The target was a thioredoxin family protein from Xanthocytophaga.

Target sequence: MKKISELDFSNEVIQTDGLQIVHFYNPYSSHSNDTDMILEELYKTHNDVNFFKINLLHCGMLCDRYGISLPCVLVFENGVLQDLLQDVITKDTLVTKLTSLLSSN

Starting nanobody, numbered sequentially along the chain: QVQLQESGGGLVQAGGSLRLSCAASGSISSINAMGWYRQAPGKQREFVAISSSTGIIYAGSVKGRFTISRDNAKNTVYLQMNSLEPEDTAVYYCNVLTSSGAYWGQGTQVTVSA

Predicted structure:
């Protein structure tokens, strides 16, 4: 999945139609590595969904805008924050949320 | 179809408090998330707060002053706004994500005077 900077966020996530999954990761966290593995699996099987990751330590403006202080996954649809995962990021949880969002279309 | 009704806006002095509520009605499938956005005159709509089954987050500008809560039995989301500042002046919109789609309320005006 595509690694983007805070500067790319508006063009890649906000101004892009459809479903955008954004992982705000901490490179020093094993939880973030586990989340990346799950998202890479989903990326390979969901080519209609855009997957991004952003280094949490280098995204001060976005972290302020969305109140992020810990690793999380944010779900955007048509530029609007629609859902999030902070404390429990499992494959089943991510698949359930993607299925729900896709079925609404 | 899902209808959203916001209430609780109004005029308040700086330092004051307001509570917004948003009730969802109609043909409601499962609700995934409920949240609040705001738009000040001449500005783009901005995120305020969202409550999902897996967490709650607030925009940094409101964290510590605003509290989101839900009554799932009533399909209602609340926003308790304390320590209001003139910069909080905006139309506040409810946004609800269901299994059938995302829905917006009509908005409620919040005006904070100095």
């Amino acid at each position: 999945m595509k690694k983007i900077s805070e500067l790319d966020f508006s063009n890649e996530v906000i101004q892009t139609d459809g479903l955008q999954i954004v992982h705000f990761y901490n490179p020093y966290s094993s939880h973030s590595n586990d989340t990346d593995m799950i998202l890479e699996e989903l990326y390979k099987t969901h080519n209609d969904v855009n997957f991004f990751k952003i280094n949490l330590l280098h995204c001060g403006m976005l972290c302020d805008r969305y109140g992020i202080s810990l690793p999380c996954v944010l779900v955007f649809e048509n530029g609007v924050l629609q859902d999030l995962l902070q404390d429990v990021i499992t494959k089943d949880t991510l698949v359930t949320k993607l299925t729900s969002l896709l079925s609404s279309n | 179809q899902v209808q959203l009704q916001e209430s609780g806006g109004g005029l308040v002095q700086a330092g004051g408090s307001l509570r917004l509520s948003c009730a969802a009605s109609g043909s409601i499938s499962s609700i995934n998330a409920m949240g609040w956005y705001r738009q000040a005159p001449g500005k783009q709509r901005e995120f305020v707060a969202i409550s999902s089954s897996t967490g709650i987050i607030y925009a940094g500008s409101v964290k510590g002053r605003f509290t989101i809560s839900r009554d799932n039995a009533k399909n209602t989301v609340y926003l308790q706004m304390n320590s209001l500042e003139p910069e909080d002046t905006a139309v506040y919109y409810c946004n609800v994500l269901t299994s059938s789609g995302a829905y917006w309320g009509q908005g409620t005006q919040v005006t904070v005077s100095a």

All structures and mutation effects described here came from computational prediction rather than measurement.

Round 1 introduced T54Y and A59M into the binder's CDR2. The predicted effect was strongly negative. T54 had hydrogen-bonded to the backbone of target L84, in a strand, while A59 had only grazed target residues D64 to G67. The mutant could not be placed reliably on the target. A tyrosine may have been too bulky beside the strand, but its effect could not be separated from the methionine's.

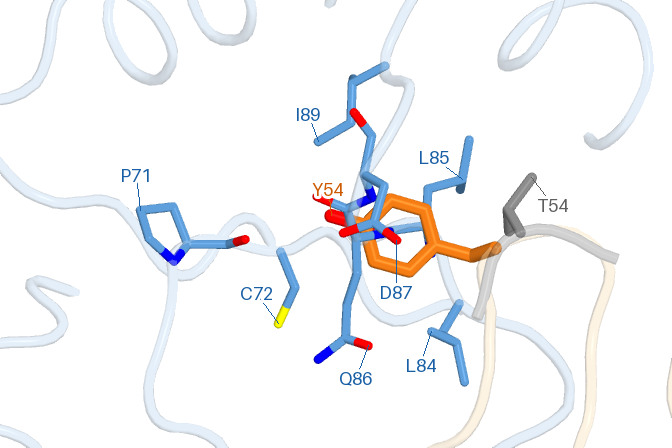
T54Y overlaid on the earlier pose near target L84, L85 and Q86, with the old side chain gray, the new one orange and target residues blue. Only one of the repeated predictions is pictured each time, with dashes for its possible hydrogen bonds; the text follows the consensus of the predictions, so the two can differ.

Round 2 paired I56T in CDR2 with L97D in CDR3. Predicted binding was essentially unchanged, and the starting design remained the baseline. Position 56 lost its faint contact with target L84 and Q86. L97 had packed against target Q82 and L101, whereas the aspartate kept only Q82 and brought a negative charge close to target E77. Either these changes mattered little or the two mutations offset each other.

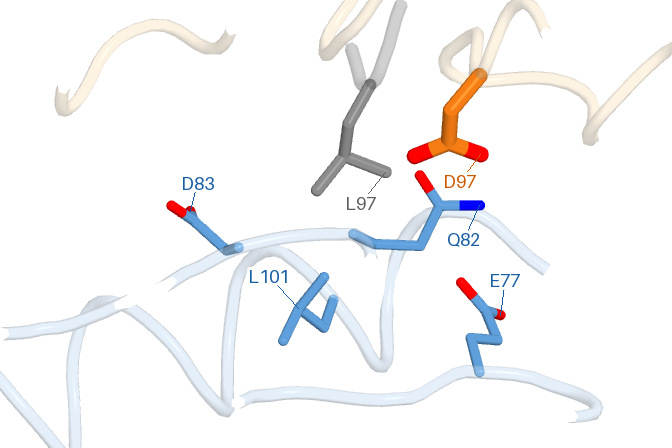
L97D with target E77, Q82, D83 and L101.

In round 3, the CDR2 mutations T54E and I57T were predicted to impair binding severely. Both original residues had engaged target L84, with T54 bonding to its backbone and I57 packing against it. No dependable pose emerged for the mutant. Adding a charge beside the strand or shrinking a hydrophobic contact could each have been responsible.

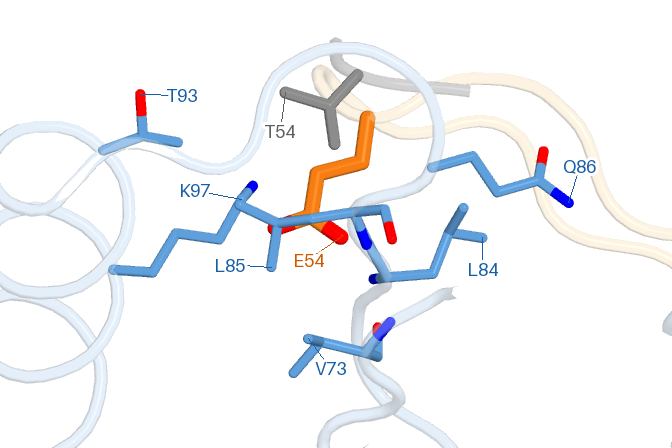
T54E overlaid on the earlier pose near target L84, Q86 and K97.

Round 4 combined I50D and T54I, again in CDR2, with a strongly negative predicted effect. I50 had rested against target L81, Q82 and L84, and the mutant had no well-defined binding mode. Burying an aspartate between leucines would probably be costly, and isoleucine at 54 lacked the hydroxyl with which threonine could bond to the target backbone.

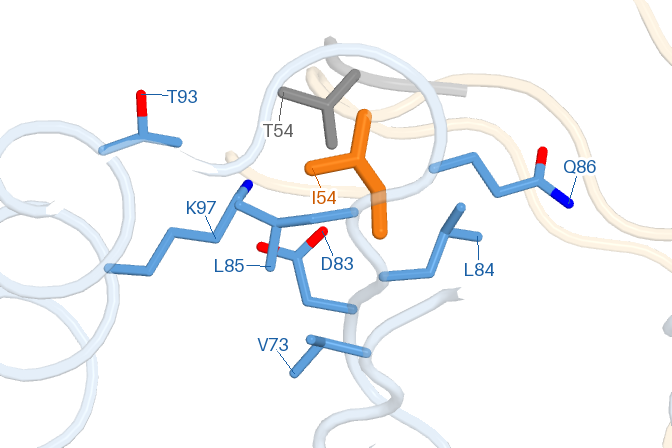
T54I overlaid on the earlier pose near target L84, L85 and Q86.

Round 5 tested I56T alone. It was predicted to improve binding and became the baseline. The contacts did not explain the gain: threonine, like isoleucine, only brushed target L84 and Q86, and framework K63 lost its hydrogen bond to the backbone of target G67. A polar residue may simply have suited this peripheral position. The result also suggested that L97D had cancelled a benefit in round 2.

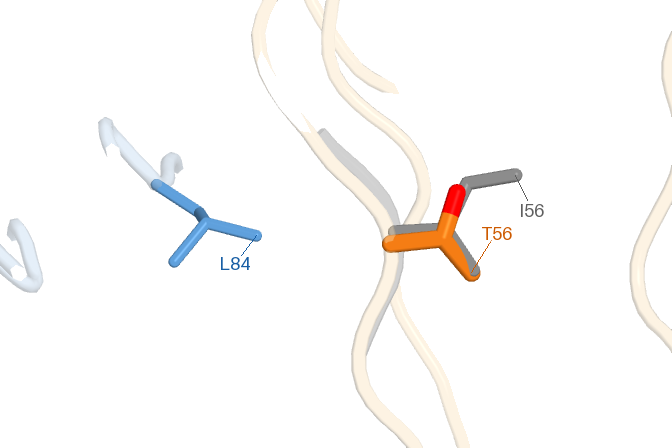
I56T beside target L84.

In round 6, S52V in CDR2 had a strongly negative predicted effect. The serine had hydrogen-bonded to the backbone of target L84, and with valine the complex could no longer be modelled with confidence. Valine has no hydroxyl and is branched close to the main chain, so this single mutation suggested a need for a small polar side chain against the strand.

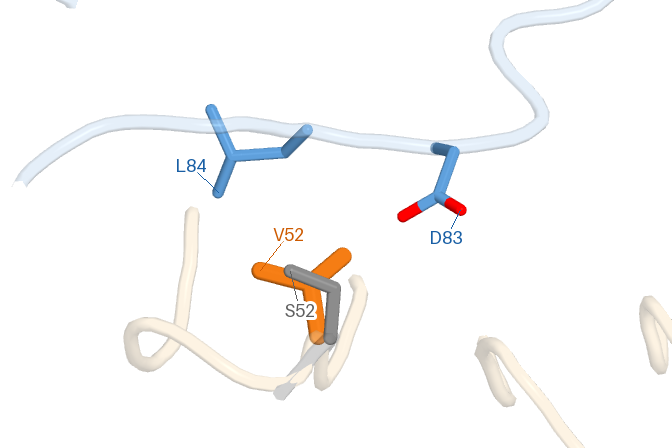
S52V overlaid on the earlier pose beside target D83 and L84.

Round 7 made the CDR2 mutations G55V and I57T, which together were predicted to impair binding greatly. G55 had lain at the fringe of target L84 and Q86, and I57 had packed against that same leucine. The mutant's placement was uncertain. Glycine permits loop conformations that valine disfavors, but I57T, now present in two poor variants, was also a suspect.

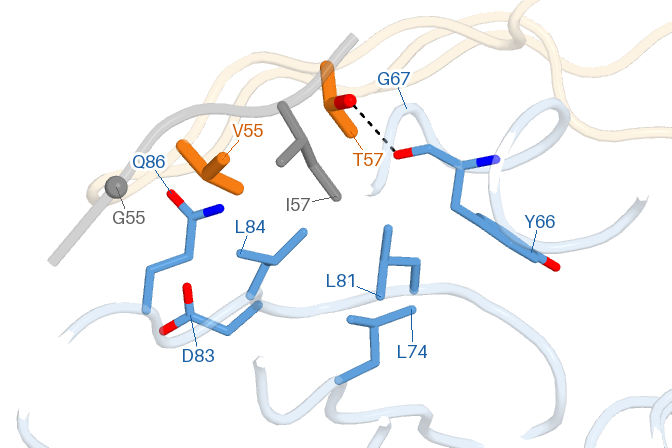
G55V and I57T with target Y66, L74, L84 and Q86.

Round 8 changed CDR3 with N95V, and the predicted effect was sharply negative. The asparagine had formed a hydrogen bond with target Q82, another strand residue. Valine's side chain could not replace that bond, and no reliable complex was obtained. The polar pairing therefore appeared important.

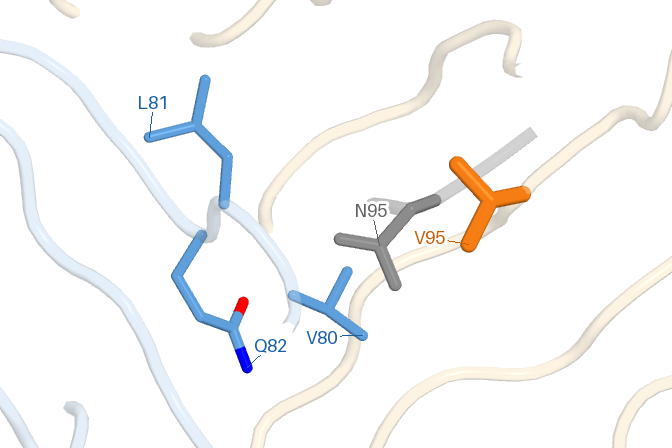
N95V with target V80, L81 and Q82.

Round 9 introduced N32Y in CDR1 and G101Y in CDR3. The pair was predicted to impair binding severely. N32 had hydrogen-bonded to S100 in a target helix, while G101 had made no consistent contact. The mutant lacked a trustworthy pose, leaving it unclear whether the cause was loss of that bond, crowding by a ring or a change in CDR3 shape.

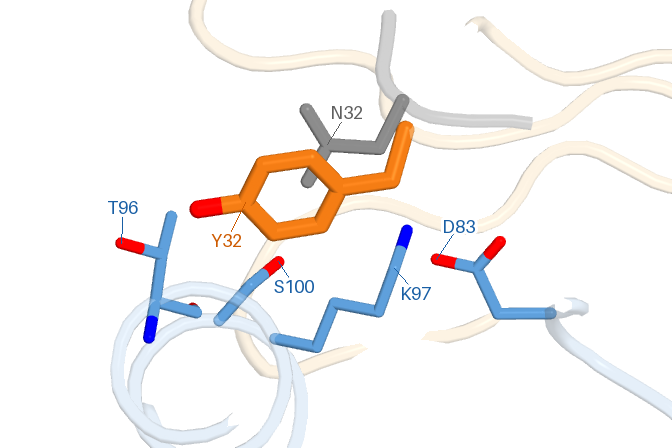
N32Y overlaid on the earlier pose near target D83, K97 and S100.

For round 10, which combined T54G and G55S in CDR2, the predicted effect was strongly negative. In the baseline, T54 had bonded to the backbones of target L84 and Q86, with G55 only skimming those residues. The mutant found no convincing position on the target. Moving the glycine one place along removed the threonine hydroxyl and may also have altered the loop's turn.

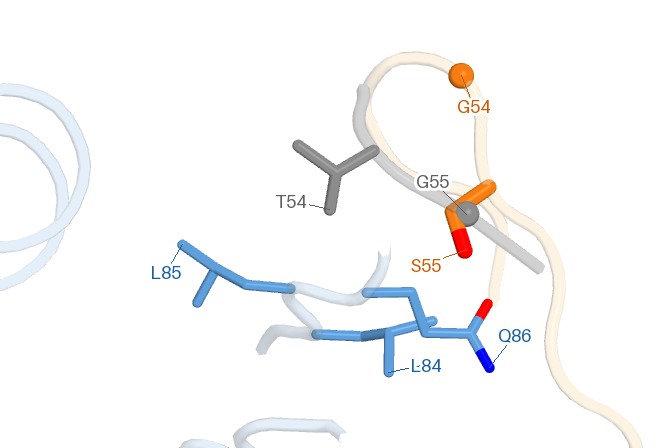
T54G and G55S overlaid on the earlier pose beside target L84, L85 and Q86.

In round 11, N95Q in CDR3 was predicted to impair binding greatly. Glutamine retained the amide with which asparagine could bond to target Q82, yet it gave no more reliable a pose than valine had. Because glutamine is just one methylene longer, the two results suggested that this position depended on reach as well as polarity.

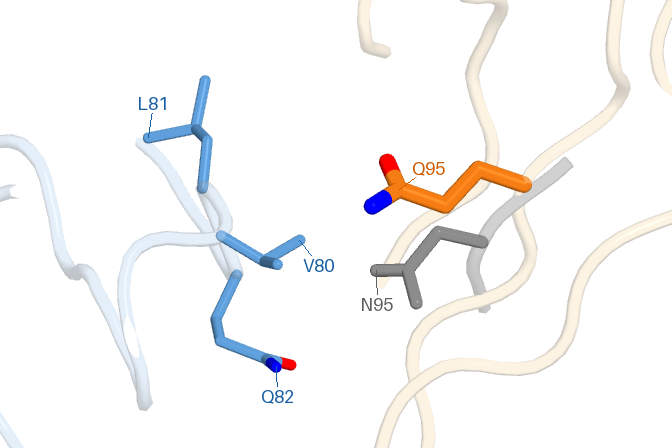
N95Q with target V80, L81 and Q82.

Round 12 brought I57L and A59E into CDR2. The predicted effect was positive, and both joined I56T in the baseline. L57 kept the packing against target L84 and also reached target I68. E59 packed against R65 in a target helix, which alanine had hardly touched, although it also approached the like charge of target D64. Elsewhere, binder S52 gained packing with target L84, and binder T54 with target L85. Leucine's different branching may have seated the loop better, but neither mutation was tested alone.

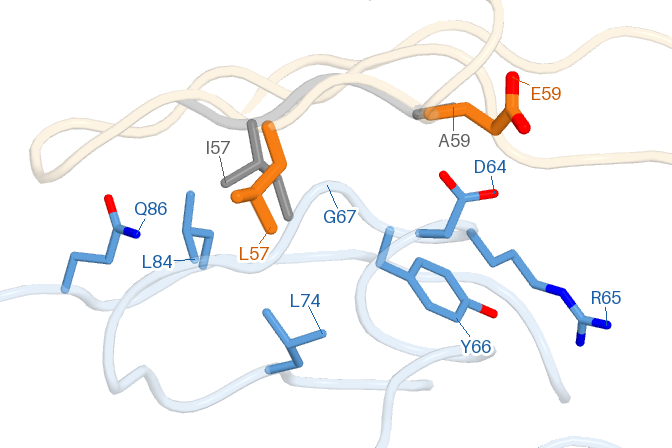
I57L and A59E with target D64, R65 and L84.

Round 13 combined T54G with the reversion E59A. This was predicted to improve binding, and the baseline now carried T54G, I56T and I57L. T54 had bonded to the backbones of target L84 and Q86 and packed against target L85 and Q86. Glycine instead made a backbone-to-backbone hydrogen bond with target Q86. Alanine at 59 gave up the packing against target R65 but removed the charge near target D64.

Other contacts shifted too. Binder N32 and S52 gained hydrogen bonds to target S100 and D83, respectively, binder I50 moved its packing from target D83 to L84, and binder L57 lost target I68. Backbone pairing, relief of repulsion or both could have explained the gain. The contrast with round 10 cast suspicion on G55S, although position 57 also differed.

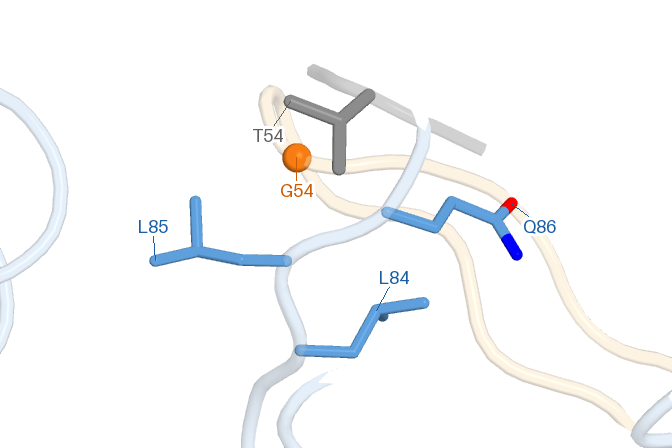
T54G beside target L84, L85 and Q86.

In round 14, G55S in CDR2 and A102E in CDR3 had a strongly negative predicted effect. The original contacts were too slight to explain it: G55 had grazed target L84 and Q86, and A102 target Q82. The mutant could not be positioned reliably. A second poor result with G55S suggested a structural role for that glycine, though the new glutamate might also have contributed.

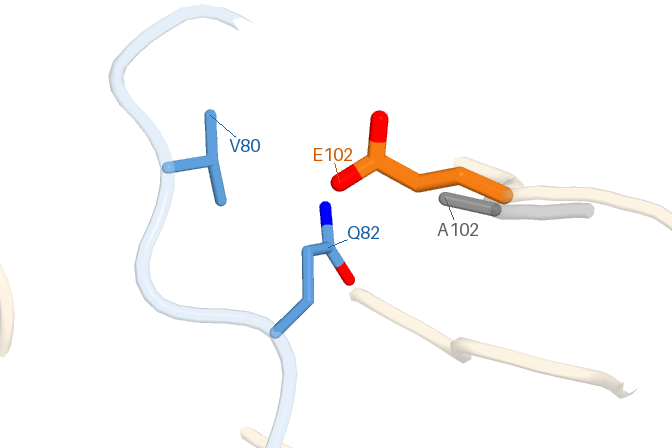
A102E overlaid on the earlier pose near target V80 and Q82.

Round 15 paired A33S in CDR1 with A59Y in CDR2. The predicted effect was roughly neutral, so the baseline was retained. Where both alanines had made only marginal contact, S33 hydrogen-bonded to the backbone of target Q82 and Y59 packed against target R65. However, the bond from binder K63 to target G67, which had reappeared in the baseline, was lost. The added contacts may have merely balanced that loss.

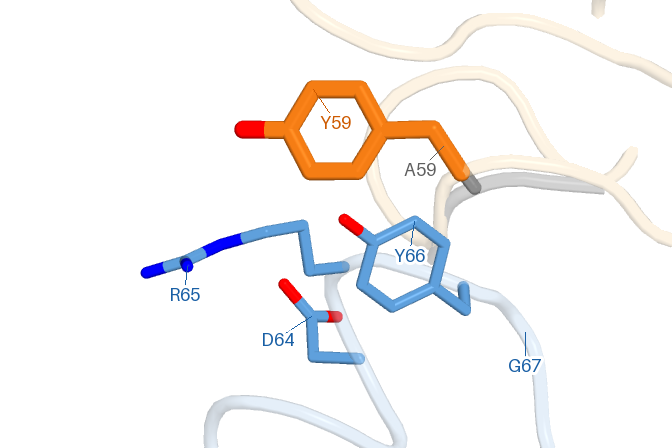
A59Y with target D64, R65, Y66 and G67.

Round 16 tested L57T in CDR2 alone, and it was predicted to impair binding severely. Leucine had packed against target L84, whereas threonine yielded no dependable complex. Since both isoleucine and leucine had supported the interface, threonine was probably too small or too polar. Threonine at 57 could therefore have been enough to account for rounds 3 and 7, leaving the effects of T54E and G55V unresolved.

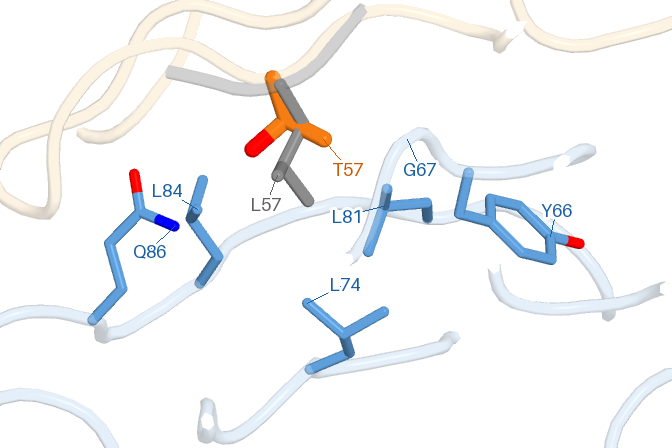
L57T overlaid on the earlier pose near target Y66, L74, L81 and L84.

The best design overall came from round 13 and carried T54G, I56T and I57L. Its interface was modelled with confidence, and its predicted binding was far better than that of the starting nanobody.

Final sequence: QVQLQESGGGLVQAGGSLRLSCAASGSISSINAMGWYRQAPGKQREFVAISSSGGTLYAGSVKGRFTISRDNAKNTVYLQMNSLEPEDTAVYYCNVLTSSGAYWGQGTQVTVSA

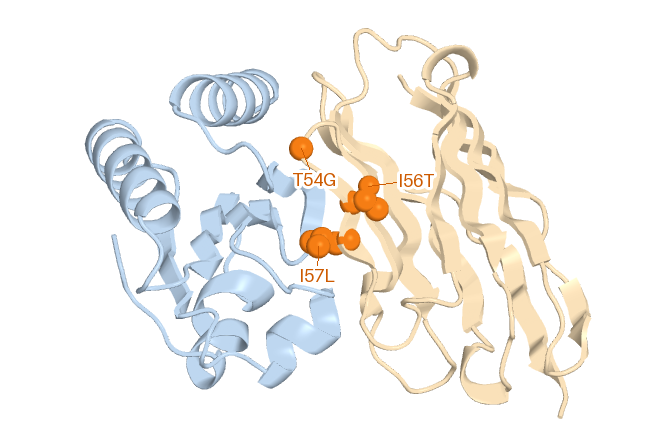
The final complex, with the target pale blue, the binder pale orange and side chains that differ from the start shown as orange spheres.

The predictions favored a binder that covered the target's strand residues V80 to Q86 with both hydrophobic packing and hydrogen bonds. Aliphatic I50 and L57 met target L84, and L97 reached target Q82, D83 and L101. The framework aromatics Y37, F47 and W104, which were never varied, covered target Y66, V80 and L81. Short polar side chains supplied specific bonds, from binder N32 to target S100, binder S52 to target D83 and binder N95 to target Q82. The binder's backbone bonded to target Q86 through G54 and T56, to target G67 through Y58 and to target D64 through G60.

The clearest preferences were for a sizeable hydrophobic residue at binder position 57, serine over valine at 52, asparagine over valine or glutamine at 95, and threonine over isoleucine at 56. On the weaker evidence of paired mutations, the predictions also favored keeping glycine at 55 and avoiding large side chains at 54, aspartate at 50 or 97, and tyrosines at 32 and 101.